An arginine on a helix, beside loops rich in proline and threonine, marked this binding site on ribonuclease H from Nitrosomonas eutropha, an enzyme that cleaves the RNA of RNA-DNA hybrids. Facing it was a helical minibinder of 66 residues. All structures and binding effects here were computed; none of the binders was made or assayed.

Target sequence: MQLKSDMKRVEIFTDGACKGNPGPGGWGVCLHFNGETREFFGGEPVTTNNRMELLAAIRALQELESLEDNGQQHLQVQLHTDSQYVQKGISEWIHGWKKRGWRTADKKPVKNEALWRELDDLSQRHQVEWFWVRGHNGHAGNERADRLANQGVESVLSKKAD

Starting binder: QFPHDPAYIRELREITKRELGEEYAEAIRAILVEMKAQGYGELAYEYLKRMSVAERREILEEVMSQ

Co-folded model of the target and the binder:
Amino acid sequence: MQLKSDMKRVEIFTDGACKGNPGPGGWGVCLHFNGETREFFGGEPVTTNNRMELLAAIRALQELESLEDNGQQHLQVQLHTDSQYVQKGISEWIHGWKKRGWRTADKKPVKNEALWRELDDLSQRHQVEWFWVRGHNGHAGNERADRLANQGVESVLSKKAD
Amino acid sequence: QFPHDPAYIRELREITKRELGEEYAEAIRAILVEMKAQGYGELAYEYLKRMSVAERREILEEVMSQ
């Protein structure tokens, strides 16, 4: 009982965006912890939507290290995404990939393998519960993450123009 | 083959051809031409050039599978 009462909840919403495929992309994270909200974003000049969705989740889980207070806090992470790509990978594909040494059933390399391996490693280091949300259905955290992802795109576009 | 491309596009295409082969060279040229048309050709070039070969391959393969 006492150990379960020491767990702290972190609620995370992530989203990715990309103008074109490939094209300038962005990712956004909205993280709620201990009554406070942390929001951050980034962008990449040449990328895809699927890569930004993966990167958003990766960056979100990387942020958890700053919250763990040198192992003095145990975190229960609830991570929300509307990405069907992330959903299918985490829920379905990753089991086969790991069994086959990161190859598809037809022996080809897994697309975005480096990002998937990093996400898998982070997911195993943290107690992560995944929540698959439908996009556009009024989930406030997901809508905020979407805005942050688009800010990421705009930040890339505002840095340089030919 | 593409004498009218800007030098930075031709350069990265040849680097990619040497590293990954013709199919990938065609893909990276298409990306750079598209980004140039949007006004971000040199930004895309610097970003893609700084990437490791492995990371560049992953982006190109994702695009090529579209």
């Amino acid at each position: 009982m006492q150990l379960k009462s020491d767990m702290k909840r972190v609620e995370i919403f992530t989203d990715g965006a990309c103008k074109g495929n490939p094209g300038p992309g962005g990712w956004g994270v909205c993280l709620h912890f201990n009554g406070e909200t942390r929001e951050f974003f980034g962008g990449e000049p040449v990328t895809t939507n699927n890569r930004m969705e993966l990167l958003a989740a990766i960056r979100a889980l990387q942020e958890l290290e700053s919250l763990e207070d040198n192992g003095q806090q145990h975190l229960q992470v609830q991570l929300h995404t509307d990405s069907q790509y992330v959903q299918k990978g985490i829920s379905e594909w990753i089991h086969g990939w790991k069994k086959r040494g990161w190859r598809t059933a037809d022996k080809k390399p897994v697309k975005n393998e480096a990002l998937w391996r990093e996400l898998d490693d982070l997911s195993q280091r943290h107690q992560v519960e995944w929540f698959w949300v439908r996009g556009h259905n009024g989930h406030a955290g997901n809508e905020r993450a979407d805005r942050l992802a688009n800010q990421g795109v705009e930040s890339v576009l505002s840095k340089k123009a030919d | 083959q593409f004498p009218h491309d800007p030098a930075y596009i031709r350069e990265l295409r040849e680097i990619t051809k040497r590293e990954l082969g013709e199919e990938y060279a065609e893909a990276i040229r298409a990306i750079l031409v598209e980004m140039k048309a949007q006004g971000y050709g040199e930004l895309a070039y610097e970003y893609l050039k700084r990437m490791s070969v492995a990371e560049r391959r992953e982006i190109l393969e994702e695009v090529m599978s579209q």

At the start, the binder's fourth helix met that arginine, Arg51, through Glu58 and Ile59, while Glu62 reached target Thr48 and Asn112. Its second and third helices covered the target's Pro22, Pro24, Pro45 and Val46 and extended to the target's C-terminal tail. Each step mutated the working design, the best variant up to that point, and was judged against it.

## Step 1: Positions 35, 43 and 58

Met35Trp/Leu43Phe/Glu58His was predicted to impair binding severely. Met35 had rested against target Pro24 and Val46, Leu43 against Pro45, and Glu58 had formed a salt bridge with target Arg51. The mutant could not be placed reliably, so its contacts were unknown. The larger rings may have crowded the proline surface, but no single mutation could be blamed.

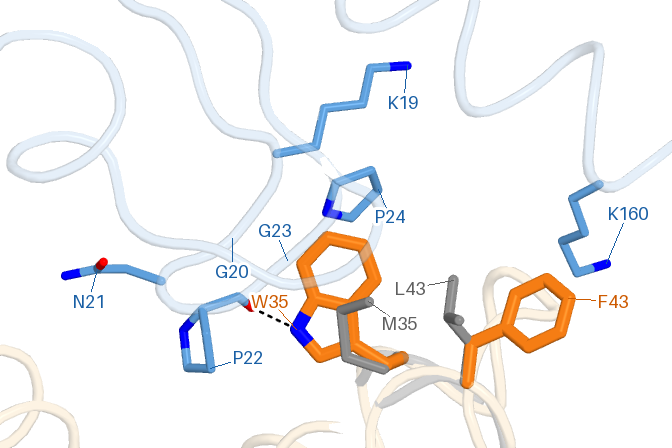
Met35Trp/Leu43Phe near target Lys19 to Pro24 and Lys160, with the old binder laid onto the new pose, old side chains gray, new ones orange and target residues blue. Each close-up shows one of several predicted models, with close polar atoms joined by dashes; the discussion ignores those that don't recur across predictions.

## Step 2: Positions 47, 58 and 59

With Tyr47His/Glu58Asp/Ile59Phe the modelled interface improved greatly, and this became the working design. Whereas Ile59 had touched only Arg51 on the target, Phe59 spanned Val46, Thr47 and Arg51. His47 kept the tyrosine's contacts, including the hydrogen bond to target Glu44. Asp58 bonded to the target backbone at Asn112 and Glu113, though it lacked the Arg51 salt bridge in this model. Binder Ala44 also gained contact with target Val46, and Glu62 with Arg51. The phenyl ring's broader coverage was a plausible source of the gain, but it was not tested alone.

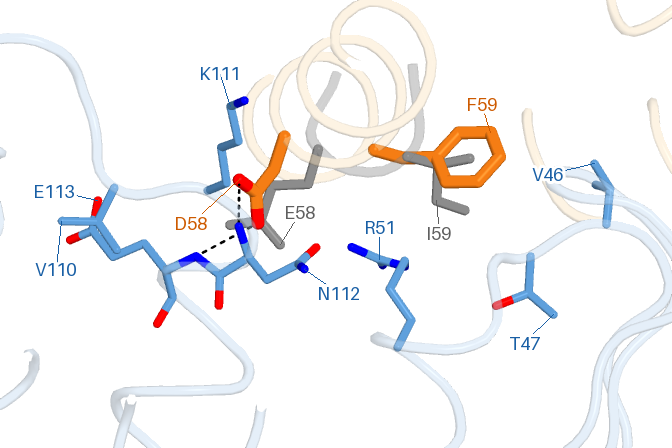
Glu58Asp/Ile59Phe with target Val46, Thr47, Arg51, Asn112 and Glu113.

## Step 3: Positions 41, 44 and 59

Gly41Lys/Ala44Trp/Phe59Gln gave a far poorer predicted binder. Previously, the Gly41 backbone had bonded to target Asp162, and both Ala44 and Phe59 had lain against target Val46. No dependable binding mode emerged afterwards. Tryptophan may not have fitted where a methyl group had sat, and glutamine would offer the valine less nonpolar surface than a phenyl ring.

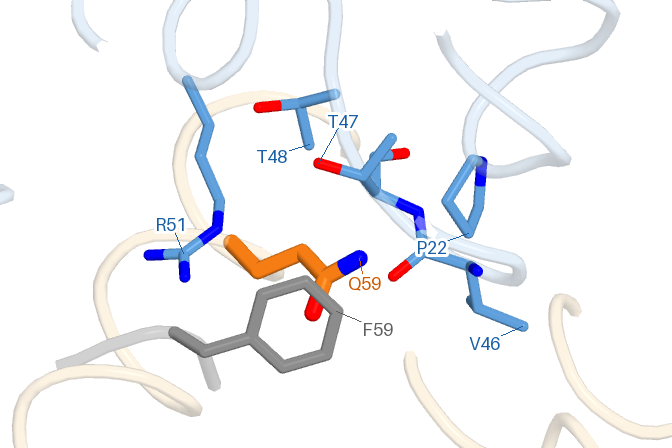
Phe59Gln with target Pro22, Val46, Thr47, Thr48 and Arg51.

## Step 4: Position 62

Glu62Thr was expected to reduce affinity. The glutamate had hydrogen-bonded to both Thr48 and Asn112 of the target and leaned on Arg51, whereas threonine engaged only Asn112. Binder Ser65 and Gln66 also lost their respective contacts with target Lys111 and Asn21. The short, branched side chain appeared unable to bridge the two target loops.

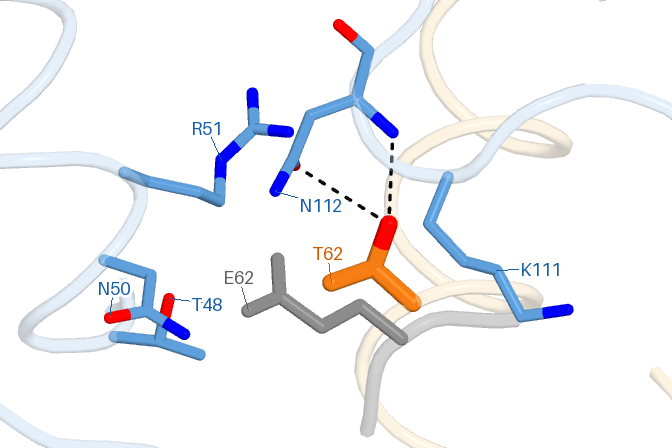
Glu62Thr with target Thr48, Arg51, Lys111 and Asn112.

## Step 5: Positions 42 and 62

Glu42Leu/Glu62Asp probably made a poorer predicted binder. Leu42 kept a backbone hydrogen bond to target Asp162 and removed a like charge beside it. Asp62 still bonded to target Thr48 but no longer to Asn112, again suggesting insufficient reach. Binder Arg57 gained a salt bridge with target Glu113, although binder Asp58 now lay close to that same negative charge.

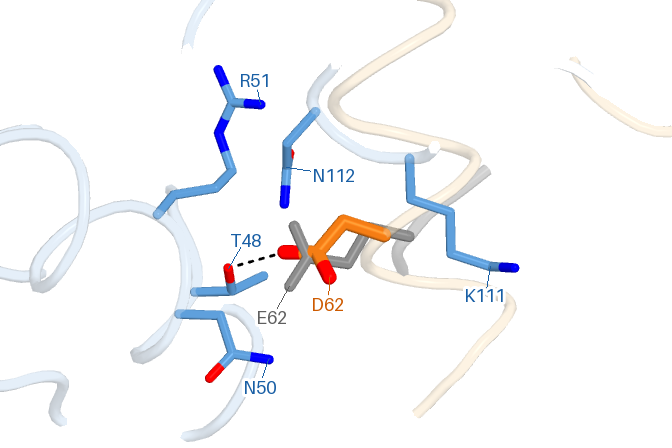
Glu62Asp beside target Thr48, Arg51 and Asn112.

## Step 6: Positions 43 and 59

A large loss of affinity was expected from Leu43Tyr/Phe59Tyr. Leu43 had covered target Pro45, and Phe59 the patch from Val46 to Arg51; the mutant's position on the target was uncertain. A hydroxyl buried without a partner at 59 could have been costly, as could extra bulk at 43, and the pair left those explanations unresolved.

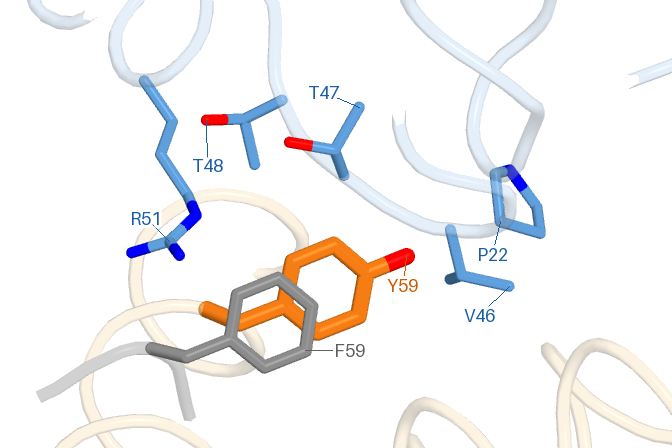
Phe59Tyr with target Pro22, Val46, Thr47, Thr48 and Arg51.

## Step 7: Positions 44, 47 and 62

After Ala44Val/His47Arg/Glu62His, the modelled interface deteriorated sharply. Val44 still met target Val46, but Arg47 lost the hydrogen bond to target Glu44 despite its complementary charge. His62 only grazed target Lys111 and Asn112, giving up the glutamate's hydrogen bonds. The binder shifted, and its Phe59 left target Thr47 and Arg51 and met Pro22.

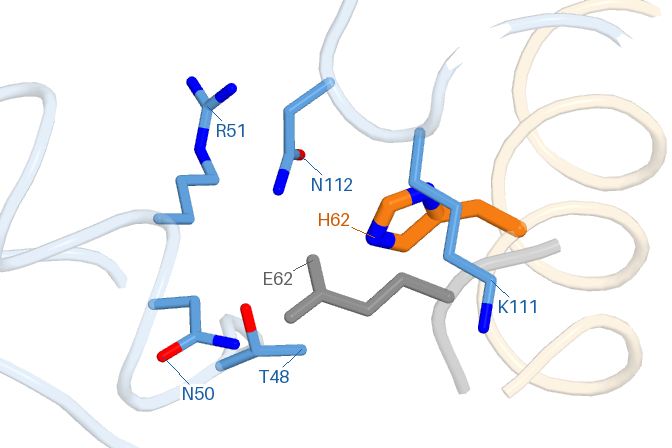
Glu62His near target Thr48, Arg51, Lys111 and Asn112.

## Step 8: Positions 41 and 62

Gly41Tyr/Glu62Asn was predicted to impair binding greatly. Tyr41 found no lasting contact to replace the glycine's backbone bond to target Asp162. Asn62, like threonine earlier, held target Asn112 but let go of Thr48. As the binder moved, Met35 and Ala44 separated from target Val46. Either mutation might have prompted the shift.

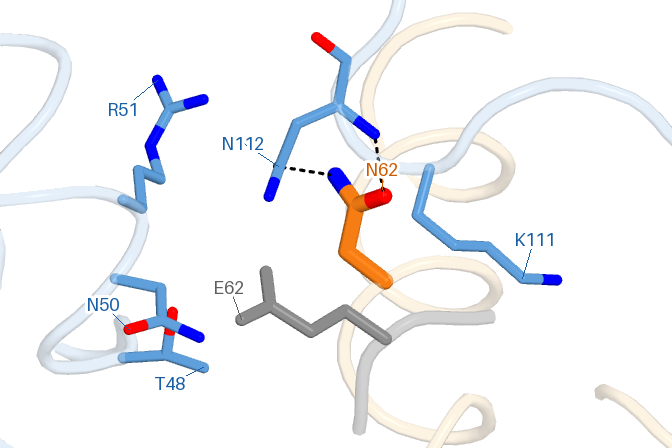
Glu62Asn with target Thr48, Asn50, Arg51 and Asn112.

## Step 9: Position 39

With Gly39Trp, the modelled interface probably deteriorated. The glycine, in the loop between the binder's second and third helices, had made a main-chain hydrogen bond with target Asp162. Tryptophan merely brushed target Lys160, and binder Glu62 and Gln66 lost their links to target Arg51 and Asn21. The large ring apparently found little surface to cover.

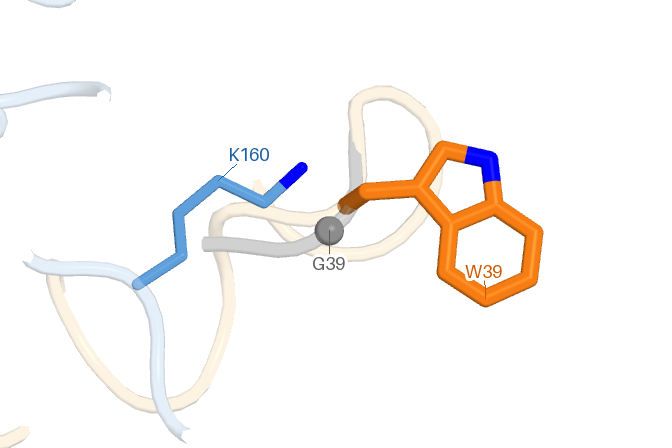
Gly39Trp beside target Lys160.

## Step 10: Positions 59, 61 and 66

Phe59Trp/Glu61Asp/Gln66Leu was expected to reduce affinity sharply. Trp59 retained target Val46 but lost Thr47 and Arg51, and the binder was displaced. Neither Asp61 nor Leu66 held a consistent contact, whereas Glu61 had skimmed target Lys111 and Gln66 had hydrogen-bonded to target Asn21. The indole may have been too large for the phenyl ring's place, though the lost bond could also have contributed.

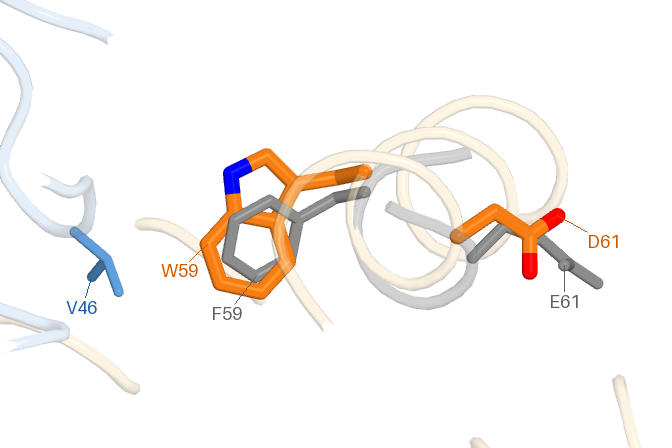
Phe59Trp/Glu61Asp with target Val46, the old binder laid onto the new pose.

## Step 11: Positions 38 and 42

Gln38Leu/Glu42Arg was predicted to improve binding slightly, and both mutations were carried forward. Position 38 remained peripheral, trading a faint contact with target Pro24 for one with Lys160. Arg42 kept the backbone bond to target Asp162 while removing the negative charge beside it, and binder Leu43 gained contact with target Lys159. No new salt bridge appeared, so relief of repulsion was a reasonable, though unproven, explanation. Any similar benefit in step 5 may have been masked by Glu62Asp.

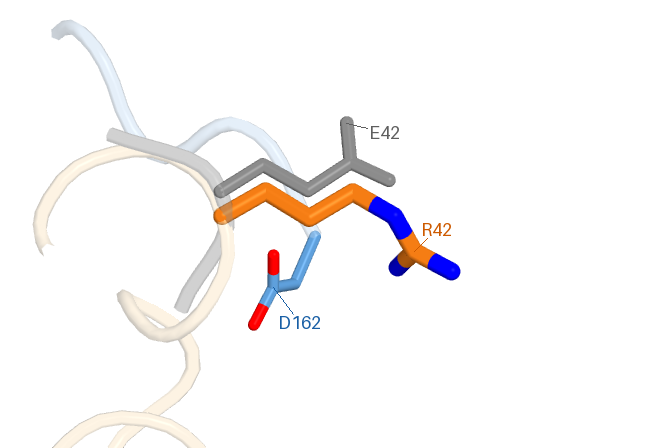
Glu42Arg beside target Asp162.

## Step 12: Position 40

Tyr40Leu produced a better predicted binder and entered the working design. At the start of the third helix, tyrosine had touched target Pro24, Leu157 and Lys160 and made a backbone bond to Asp162. Leucine kept only Pro24 and Lys160, but neighbouring binder Gly39 gained a main-chain hydrogen bond with target Ala161. The smaller side chain perhaps let the target's tail settle more comfortably against the binder's loop.

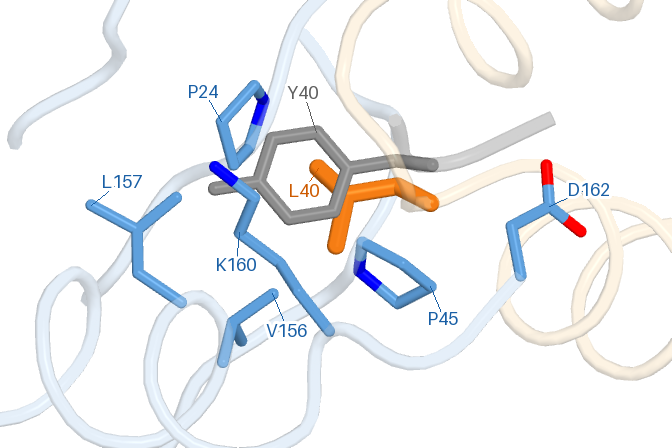
Tyr40Leu among target Pro24, Pro45, Leu157, Lys160 and Asp162.

## Step 13: Positions 43 and 58

The modelled interface deteriorated with Leu43Gln/Asp58Asn. In the working design, Asp58 now had a salt bridge to target Arg51 as well as its bonds to the Asn112 and Glu113 backbone; Asn58 made only glancing contact with that loop. Gln43 stayed on target Pro45 and bonded to the Lys159 backbone. The cost could have come from an unpaired amide at 58 or from placing a polar group against the proline.

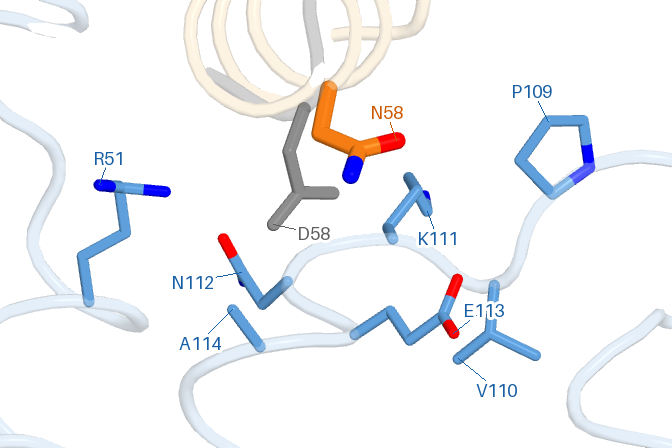
Asp58Asn with target Arg51 and Pro109 to Ala114.

## Step 14: Position 47

His47Trp left predicted binding about the same and was not retained. Tryptophan gave up the hydrogen bond to target Glu44 but lay across Glu44, Pro45 and, additionally, Val46, while binder Leu43 lost contact with Pro45. Broader coverage by the ring seemed to balance the losses.

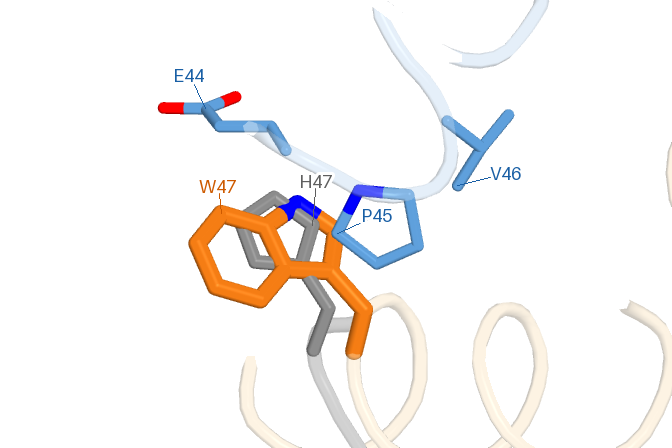
His47Trp against target Glu44, Pro45 and Val46.

## Step 15: Position 58

Asp58Ala was expected to leave affinity essentially unchanged, and the working design kept its aspartate. Alanine lost both the salt bridge to target Arg51 and the bonds to the target backbone. Binder Glu62, however, formed its own salt bridge with Arg51, which may have compensated. The aspartate's contacts were thus dispensable here, and their loss alone was unlikely to explain step 13.

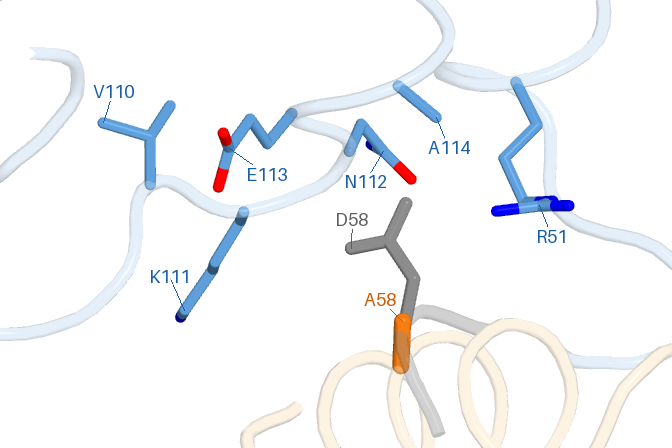
Asp58Ala with target Arg51 and Val110 to Ala114.

## Step 16: Positions 8 and 39

Tyr8Lys/Gly39His made little difference to predicted binding and was set aside. Tyr8, on the first helix, had scarcely reached target Asp162, and lysine had no regular partner. His39 exchanged the main-chain bond to target Ala161 for light contact with Lys160 and Ala161. Binder Pro3 also met Ala161, while His47 lost its bond to target Glu44. The contacts did not clearly explain why these losses were tolerated.

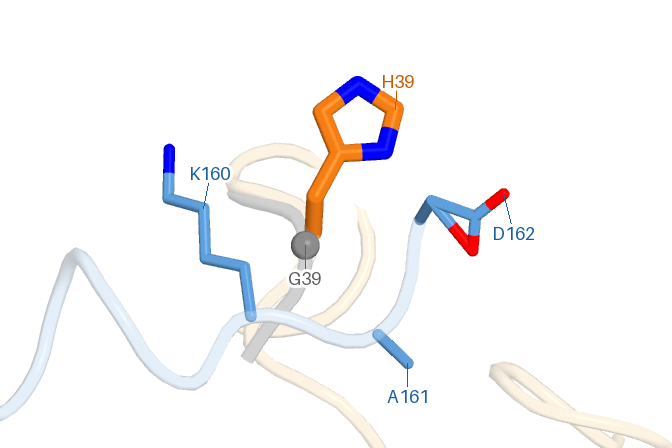
Gly39His near target Lys160, Ala161 and Asp162.

## Step 17: Position 47

His47Phe was predicted to impair binding slightly. Like tryptophan, phenylalanine covered target Glu44, Pro45 and Val46 without the histidine's hydrogen bond, so that bond alone could not account for the result. The difference may have lain elsewhere: binder Gly39 lost its bond to target Ala161, and binder Phe59 and Glu62 lost close contact with target Thr47 and Thr48.

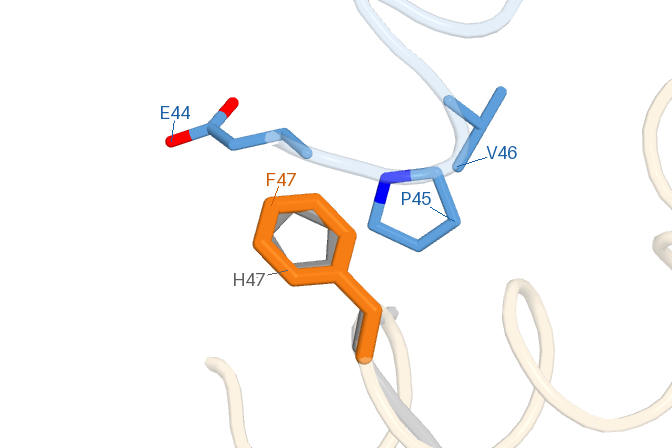
His47Phe against target Glu44, Pro45 and Val46.

## What the predictions favored

The best design was the one reached in step 12, a far better predicted binder than the start, with a confidently modelled interface. It carried Gln38Leu/Tyr40Leu/Glu42Arg/Tyr47His/Glu58Asp/Ile59Phe.

Final binder: QFPHDPAYIRELREITKRELGEEYAEAIRAILVEMKALGLGRLAYEHLKRMSVAERRDFLEEVMSQ

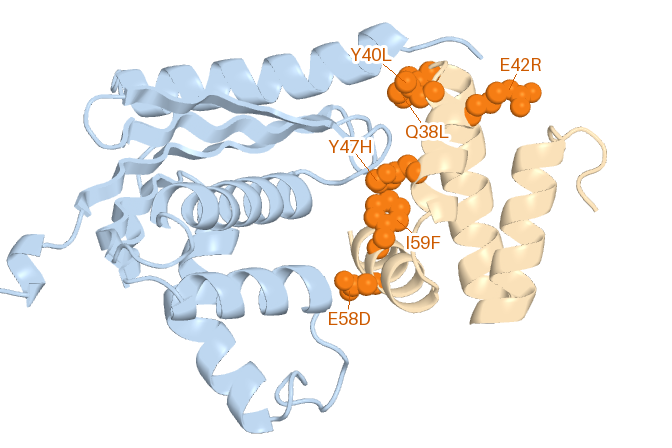
The whole final complex, with the target pale blue, the binder pale orange and side chains that differ from the start as orange spheres.

On the binder's fourth helix, the predictions favored phenylalanine at 59, spread over target Val46, Thr47 and Arg51, and glutamate at 62, long enough to reach both Thr48 and Asn112 of the target. Every variant that replaced Phe59 fared far worse, although each carried other mutations. Position 58 accepted aspartate or alanine.

Along the target's prolines and Val46, they favored modest nonpolar side chains: leucine rather than tyrosine at binder position 40, alongside the retained Met35, Leu43 and Ala44. Histidine or tryptophan suited position 47. Near the target's tail, the preferred design kept glycines at 39 and 41 and had no acid at 42. The changes to avoid were shorter side chains at 62 and, on the less direct evidence of combined mutations, polar or larger residues at 59 and added bulk at 35, 41, 43 and 44.